# An antibody interface on Pantoea DNA polymerase V

The binder covered a surface of Pantoea DNA polymerase V formed by helices, strands and loops, including the C-terminal tail of the sequence shown. It was an antibody Fv, with a heavy chain (HC) and a light chain (LC) each numbered sequentially. All structures and binding effects described here were computed estimates, and experiments would be needed to confirm them.

Target sequence: MLRECEKEVAFRNAIRRDAKGRCTVMTVDFVQELAKLNWHFTLKEANRWVEIYICTFRDVSTKEGEERTFQVFSPSGSV

Starting Fv: VH: EVQLVQSGAEVKKPGESLKISCKASGYNLTYILIGWVRQMPGKGLEWMGIINPEYSYTRYSPSFQGQVTISADKSISTAYLQWSSLKASDTAMYYCARSNKKEKDTEYWGQGTLVTVSS VL: DIQMTQSPSSLSASVGDRVTITCQASQDDYSTYNWYQQKPGKAPKLLIYDADDLATGVPSRFSGSGSGTDFTLTISSLQPEDIATYYCQQVDVFNEATFGQGTKVEIK

Modelled complex:
Amino acid sequence: MLRECEKEVAFRNAIRRDAKGRCTVMTVDFVQELAKLNWHFTLKEANRWVEIYICTFRDVSTKEGEERTFQVFSPSGSV
Amino acid sequence: EVQLVQSGAEVKKPGESLKISCKASGYNLTYILIGWVRQMPGKGLEWMGIINPEYSYTRYSPSFQGQVTISADKSISTAYLQWSSLKASDTAMYYCARSNKKEKDTEYWGQGTLVTVSS
Amino acid sequence: DIQMTQSPSSLSASVGDRVTITCQASQDDYSTYNWYQQKPGKAPKLLIYDADDLATGVPSRFSGSGSGTDFTLTISSLQPEDIATYYCQQVDVFNEATFGQGTKVEIK
């Protein structure tokens, strides 16, 4: 089966909405959701996964370090 | 200024193979994503898929999975769309489009490649 | 699978009219929604991204709104150069996109 993998399920389960309804994912939450599915990622591994597989979110963090905040961002759609 | 230049129009017969190209040129070519869109004559837009050349990551529309191959050669900033065996129903205009996953930029579209498949 | 419905399929309005086009998803899956304009013989042009953000160089008479499952493109005062077909586009979290069927806008 070529369905959504457990890592994608974890990412989707980590999505939160802000007051404007925009989707946000914090790396800390993504790691916690991965762990619920027996995927034990470091923050660095989780951030790397997002950089590879998620083209519709961008890093909007205000601080340096591995605890990142990603927010939906699609300036030209998915083309 | 970023430009997307697509290969020229094609006239093919059913069963033939075809590979069309989309070359990105201009400044700041990092972090690009290239998507492909079909438009059959008189019809609407259909999203076919996208490629992130940096990681060789592709995602296809379920309607096109297994029907076409999207690929890229990042050394020449070129994406490709290819068929192993064309059908008459593949007759359409094919557009490529480019976005930047890390910067807020204007979206860029190629001029289109008309593919005609007829007996 | 998520179904997306764009309406109306066509409309005719006078210059200066307020025009509204809608796009509806069967369920909320955290997708983003974009709006495109396509004039005959031309490539599509992005108007609105992320439901309500105006793309660079797009006139301010264009606006987007909505969240969850219901999204709207509005032209506050229709101009002759706005004759085109308009498409909503749904983009899911994992980069899969779907265009609506389009809305052809004509001037009376």

Each mutant was built on and compared with the reference, the best design up to that point. Binder residues are marked HC or LC, and unmarked residues belong to the target.

## The central loop and its flanks

The first mutant changed L to I at HC position 33, where the leucine packed against C55 in the target's central loop. The score was essentially unchanged, and the starting design remained the reference. Isoleucine also packed on C55, and HC K101 and LC D29 picked up contacts without a net benefit.

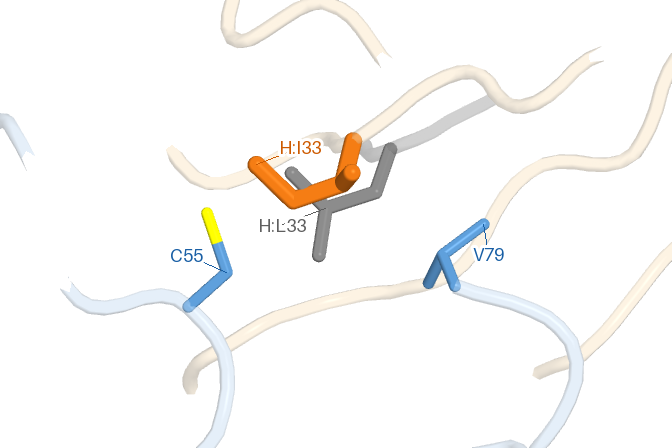
L to I at HC position 33 near C55 and V79, with the old side chain in gray, the new one in orange and target residues in blue. These views use one predicted model apiece and draw its polar contacts as dashes; only those that persist from model to model count as bonds in the text.

The next mutant combined Y to L at HC position 55, D to S at LC position 50 and F to M at LC position 94. The tyrosine had packed on E51 and I52, the aspartate had packed on S74 and hydrogen-bonded to its backbone, and the phenylalanine had covered E8, F11 and I54. The calculation disfavored the combination. HC L55 retained only I52, LC S50 kept only the hydrogen bond, and LC M94 traded F11 for W49. Thinner packing may have been the cause, but no single change could be blamed.

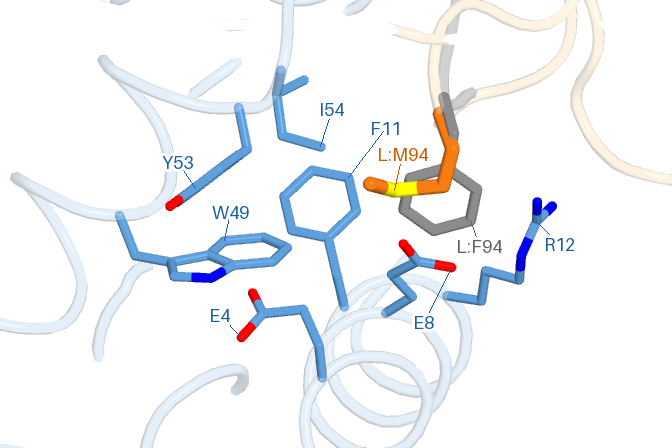
F to M at LC position 94, with E8, F11, R12, W49 and I54.

R to M at HC position 59 was paired with A to M at HC position 97. The arginine had formed a salt bridge with E8, while the alanine only grazed V79. This mutant was far inferior by the score. The pose shifted, HC M59 found no stable partner, HC M97 merely brushed P75, and HC I50 lost V79. Both the missing charge pair and the added bulk at HC position 97 were plausible causes.

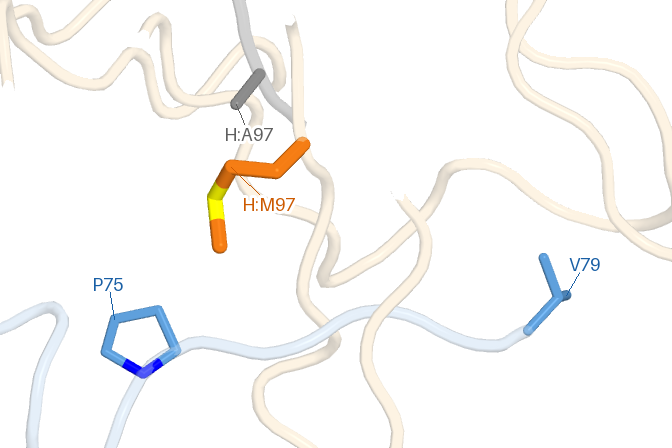
A to M at HC position 97, beside P75 and V79.

K to I at HC position 101 replaced a lysine that hydrogen-bonded to the backbone of E51. The calculation was indifferent to it, and the reference stood. The isoleucine lay loosely near C55, F73 and P75, and LC N95 lost its hydrogen bonds to the Y53 and C55 backbones. These polar contacts were apparently dispensable.

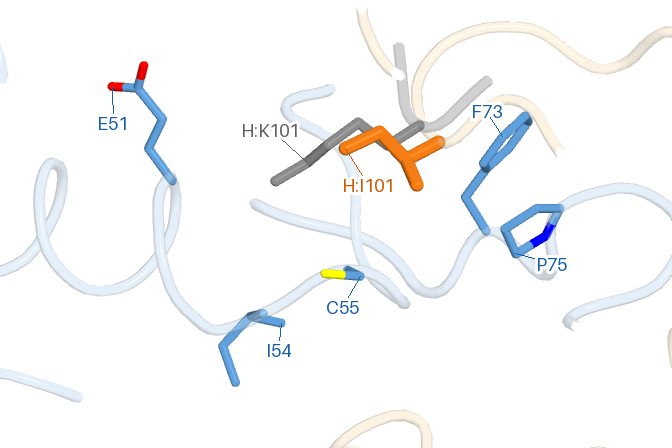
K to I at HC position 101, with E51, I54, C55, F73 and P75.

## The C-terminal tail and neighboring contacts

S to K at HC position 99 was introduced with S to G at LC position 31. The HC serine had lightly touched S76 and V79, and the LC serine had no steady contact. The mutant was superior by the score and became the reference, carrying both changes forward. HC K99 only skimmed S76 and G77, and LC G31 made no lasting contact. HC N52 gained packing on C55, while HC K101 and LC N95 lost hydrogen bonds to the target backbone. These contacts did not readily explain the gain.

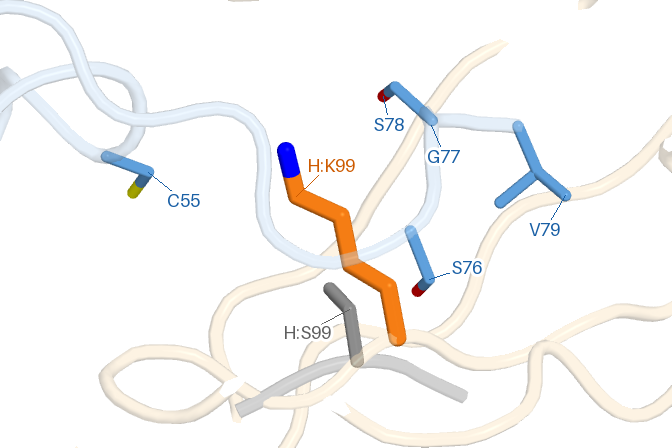
S to K at HC position 99, near C55 and the tail from S76 to V79.

A further mutant changed L to V at HC position 33, against C55, and K to D at HC position 99, at the edge of S76 and G77. It was strongly disfavored by the calculation. Valine still packed on C55, and aspartate made only glancing contact with P75, S76 and G77. A carboxylate may have been poorly suited to the backbone carbonyls and chain end nearby, although the smaller valine could also have contributed.

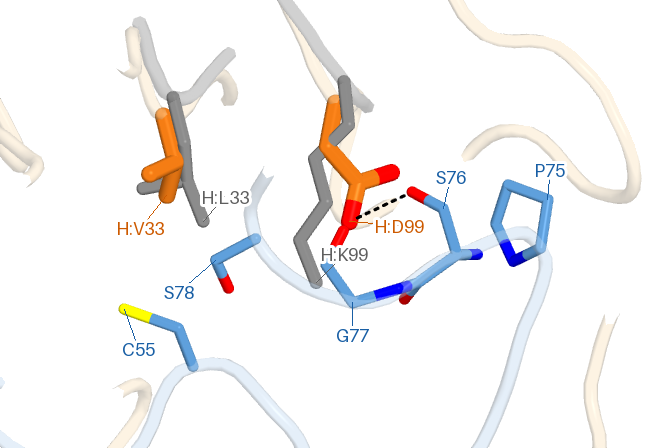
K to D at HC position 99 and L to V at HC position 33, with C55 and P75 to S78.

L to E at HC position 33 and R to D at HC position 59 replaced the residues that packed on C55 and paired with E8, respectively. By the score, the result was much inferior to the reference. No reliable pose was obtained, so new contacts could not be assigned. In the reference geometry, the changes would have put a charge against the nonpolar C55 and an acid opposite the acidic E8, both probably costly.

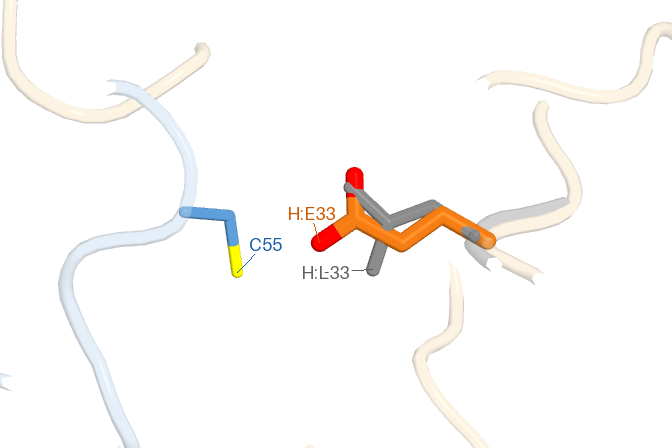
L to E at HC position 33, shown with C55.

L to E at HC position 33 was also combined with Y to V at LC position 30. The leucine had rested on C55, and the tyrosine had spread across R12, I15, R17 and C23. The calculation heavily disfavored this pair, and the pose was again uncertain. The shared glutamate was a natural suspect, but it was never tested alone, and valine was probably too short to cover the tyrosine's patch.

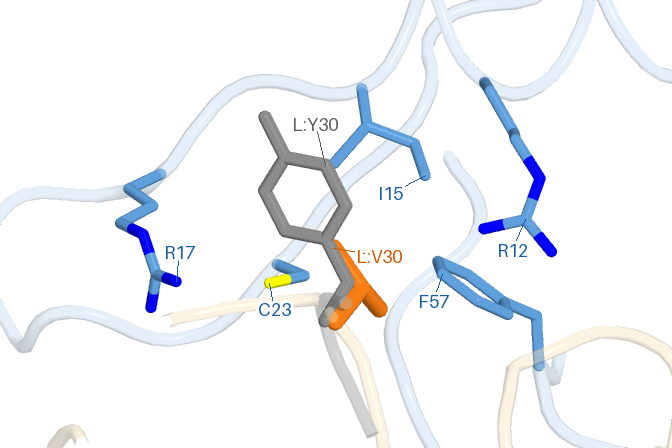
Y to V at LC position 30, with R12, I15, R17, C23 and F57.

## The helices and the edges of the site

One mutant carried I to L at HC position 34, G to P at HC position 35 and Y to M at HC position 57. The isoleucine had no steady target contact, the glycine lay just within reach of V79, and the tyrosine packed on Y53. It proved far inferior by the score. The binder adopted a different pose, in which HC M57 still met Y53 but neither HC L34 nor HC P35 engaged the target. Proline may have distorted the strand supporting the binding loop.

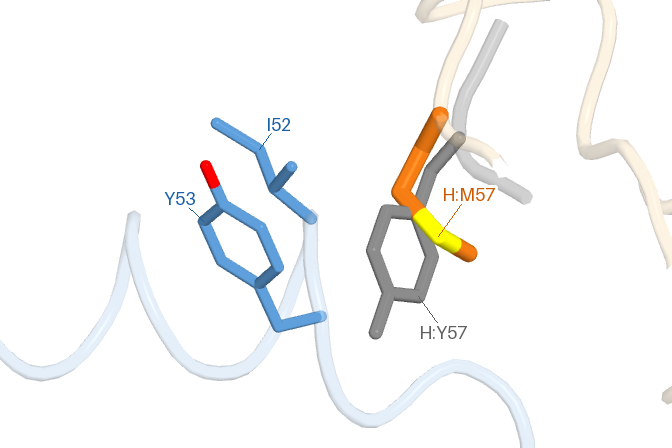
Y to M at HC position 57, beside I52 and Y53.

G to S at HC position 35, Y to F at HC position 57 and F to Y at LC position 94 were tested together. The original residues had, in turn, grazed V79, packed on Y53, and covered E8, F11 and I54. The set was disfavored by a wide margin. In a shifted pose, HC S35 had no stable contact and HC F57 kept Y53. LC Y94 packed on E8 and hydrogen-bonded to its backbone, but left F11 and I54. The added hydroxyl may have drawn the ring off this hydrophobic patch.

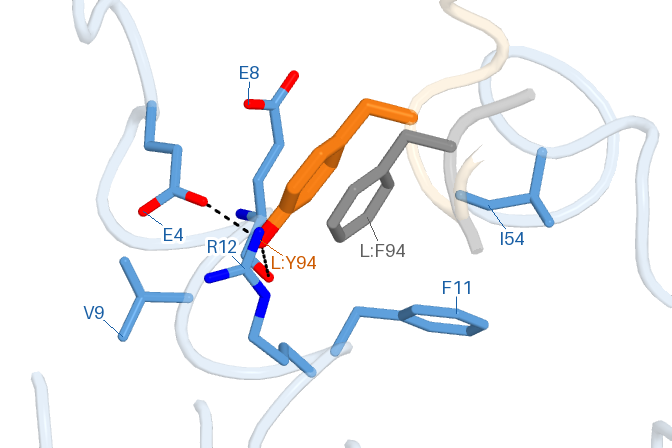
F to Y at LC position 94, with E4, E8, V9, F11, R12 and I54.

F to Y at LC position 94, on the E8, F11 and I54 patch, was next paired with K to I at HC position 99, which bordered S76 and G77. The score placed this mutant far below the reference. The pose shifted, and HC I99 packed on P75, S76 and V79, while LC Y94 lay against E8 and R12. Both tyrosine mutants had given up F11 and I54 at this position and lost the backbone hydrogen bond from LC V93 to T56. That pattern implicated the tyrosine without isolating it.

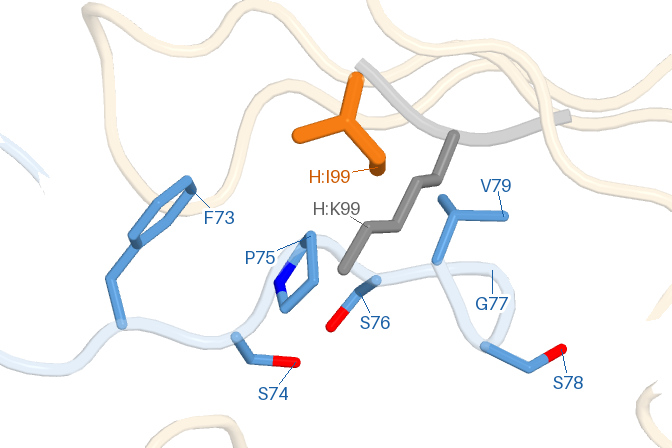
K to I at HC position 99, along the tail from F73 to V79.

N to I at HC position 52 accompanied K to R at HC position 102. The asparagine had packed on C55, and the lysine had been in faint contact with R58 and F73. The calculation showed no clear preference, so neither change was kept. The pose differed, with HC I52 only brushing the target's I52 and HC R102 lacking a steady partner. The contacts did not explain the similar score.

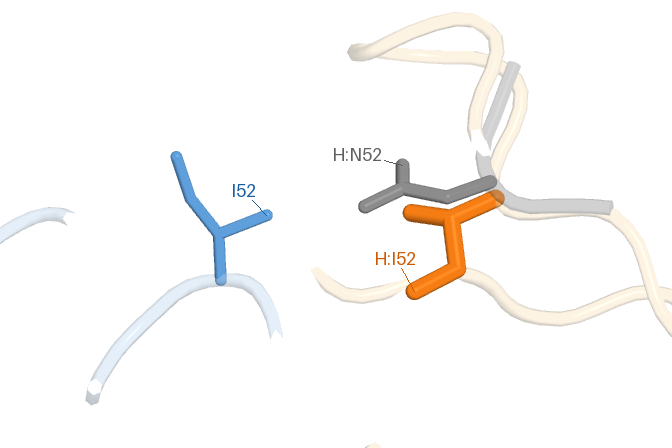
N to I at HC position 52, with the target's I52.

Y to L at LC position 30 was a single change to the ring that spanned R12, I15, R17 and C23. Leucine was inferior by the score. It retained I15 and C23 but reached neither arginine, and packing by HC N52 and LC D50 also lapsed. A broad aromatic side chain probably suited this mixed patch, since it could lie against both aliphatic and guanidinium groups.

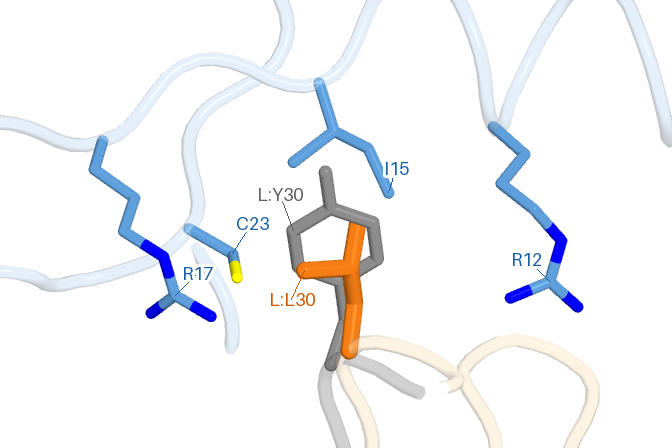
Y to L at LC position 30, with R12, I15, R17 and C23.

## Around I54, C55 and R58

L to I at HC position 33, the residue packed on C55, was tested again, now with HC K99 and LC G31 present. The calculation favored it, and the mutant became the reference. Isoleucine contacted C55 just as leucine had. Its branched shape may have fitted better in the altered surroundings, but the contacts did not reveal why a formerly neutral change helped.

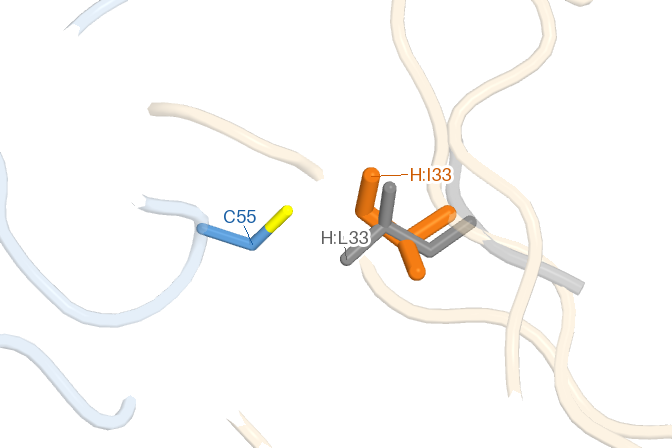
L to I at HC position 33, against C55.

F to M at LC position 94 was then made alone, replacing the ring on E8, F11 and I54. The mutant was level with the reference by the score and was not adopted. Methionine kept E8 and I54 but lost F11. LC D92 gained a salt bridge with R12 and LC N95 packed on C55, while HC D105 lost a backbone hydrogen bond to S76. The gains and losses apparently balanced.

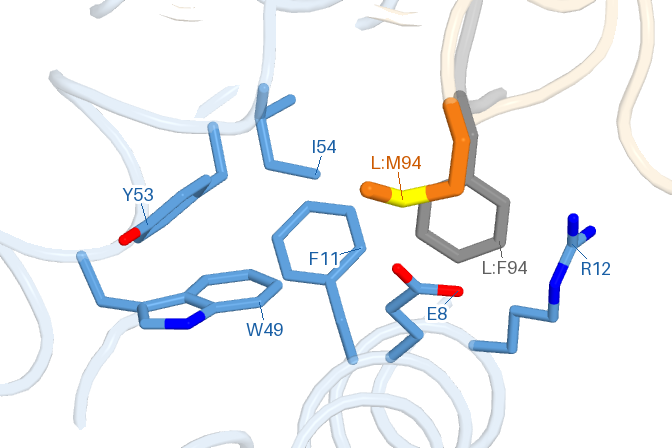
F to M at LC position 94 as a single change, with E8, F11, R12, W49, Y53 and I54.

Another mutant joined K to Y at HC position 102, A to Q at LC position 55 and F to M at LC position 94. The lysine had grazed R58 and F73, the alanine had no steady contact, and the phenylalanine sat on E8, F11 and I54. This combination was superior by the score, and all three changes entered the reference. HC Y102 hydrogen-bonded to R58 through its own backbone, and LC Q55 had no stable partner. LC M94 packed on E8 and I54, LC D92 paired with R12, and LC Y30 lost R17. Because methionine alone had been neutral, the gain probably involved one or both of the other changes. Removing a positive charge near R58 was one possible reason.

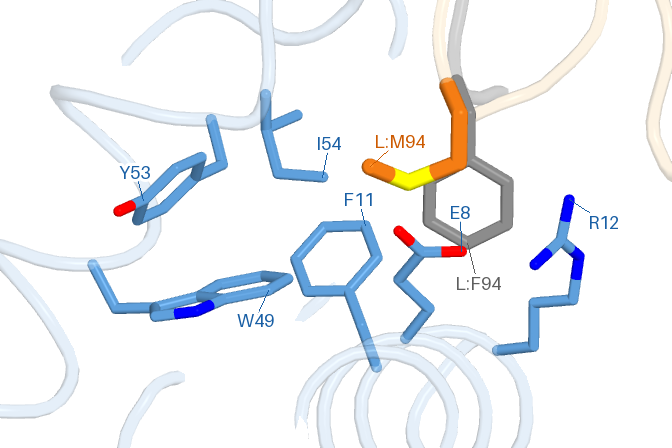
F to M at LC position 94 in the combined mutant, with E8, F11, R12, W49, Y53 and I54.

K to S at HC position 99 restored the starting residue. By this stage, the lysine hydrogen-bonded to the C55 backbone and packed on V79. The reversion was disfavored by the calculation and was discarded. Serine made only marginal contact with S76, G77 and V79, and the bond from HC Y102 to R58 disappeared, although HC W47 and HC K101 gained hydrogen bonds. This isolated a contribution from the lysine, probably because it could bridge the central loop and the tail.

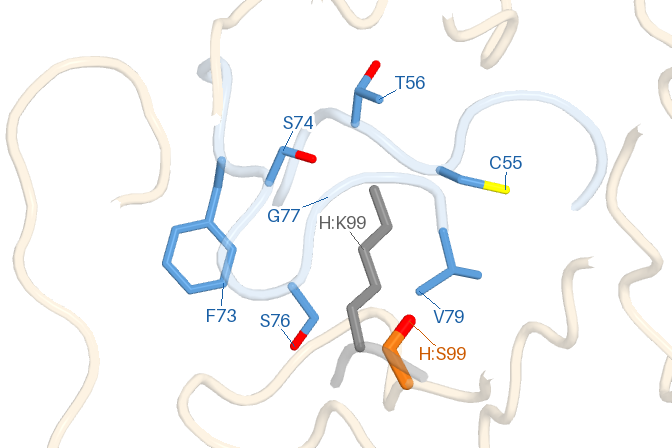
K to S at HC position 99, with C55, T56, F73, S74, S76, G77 and V79.

## What the target surface asked of a binder

The best design carried HC I33, K99 and Y102 with LC G31, Q55 and M94. It was far superior to the starting design by the score, and its interface was predicted with confidence.

Final Fv: VH: EVQLVQSGAEVKKPGESLKISCKASGYNLTYIIIGWVRQMPGKGLEWMGIINPEYSYTRYSPSFQGQVTISADKSISTAYLQWSSLKASDTAMYYCARKNKYEKDTEYWGQGTLVTVSS VL: DIQMTQSPSSLSASVGDRVTITCQASQDDYGTYNWYQQKPGKAPKLLIYDADDLQTGVPSRFSGSGSGTDFTLTISSLQPEDIATYYCQQVDVMNEATFGQGTKVEIK

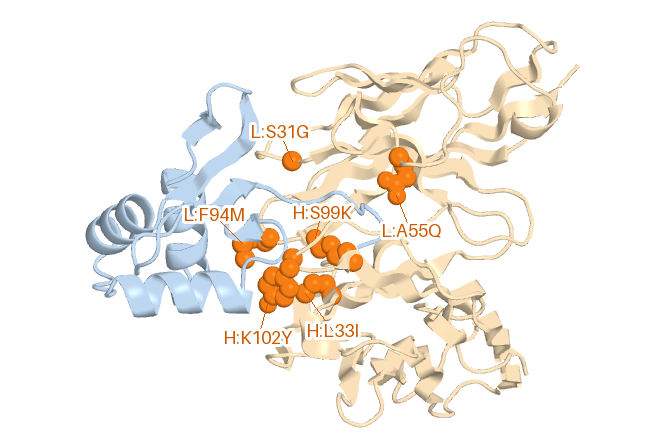
The final complex, with the target in pale blue, the binder in pale orange and side chains that differ from the start as orange spheres.

The predictions favored a nonpolar side chain on C55, best supplied by isoleucine at HC position 33 in the later background. They also favored a long, basic residue at HC position 99, reaching the C55 backbone and V79. Tyrosine was preferred to leucine at LC position 30, over I15 and C23, and either phenylalanine or methionine served at LC position 94, against I54. The best design also matched charges, with HC R59 opposite E8 and LC D29 and D92 opposite R12, and it kept HC Y55 and Y57 on the helix from E51 to Y53. The individual value of these latter contacts was not established.

The calculations argued against acids at HC positions 33, 59 and 99, loss of HC R59, replacement of HC G35, and tyrosine at LC position 94. Each of these warnings came from mutants with several changes, so they were less certain than the single-change evidence for HC I33, HC K99 and LC Y30.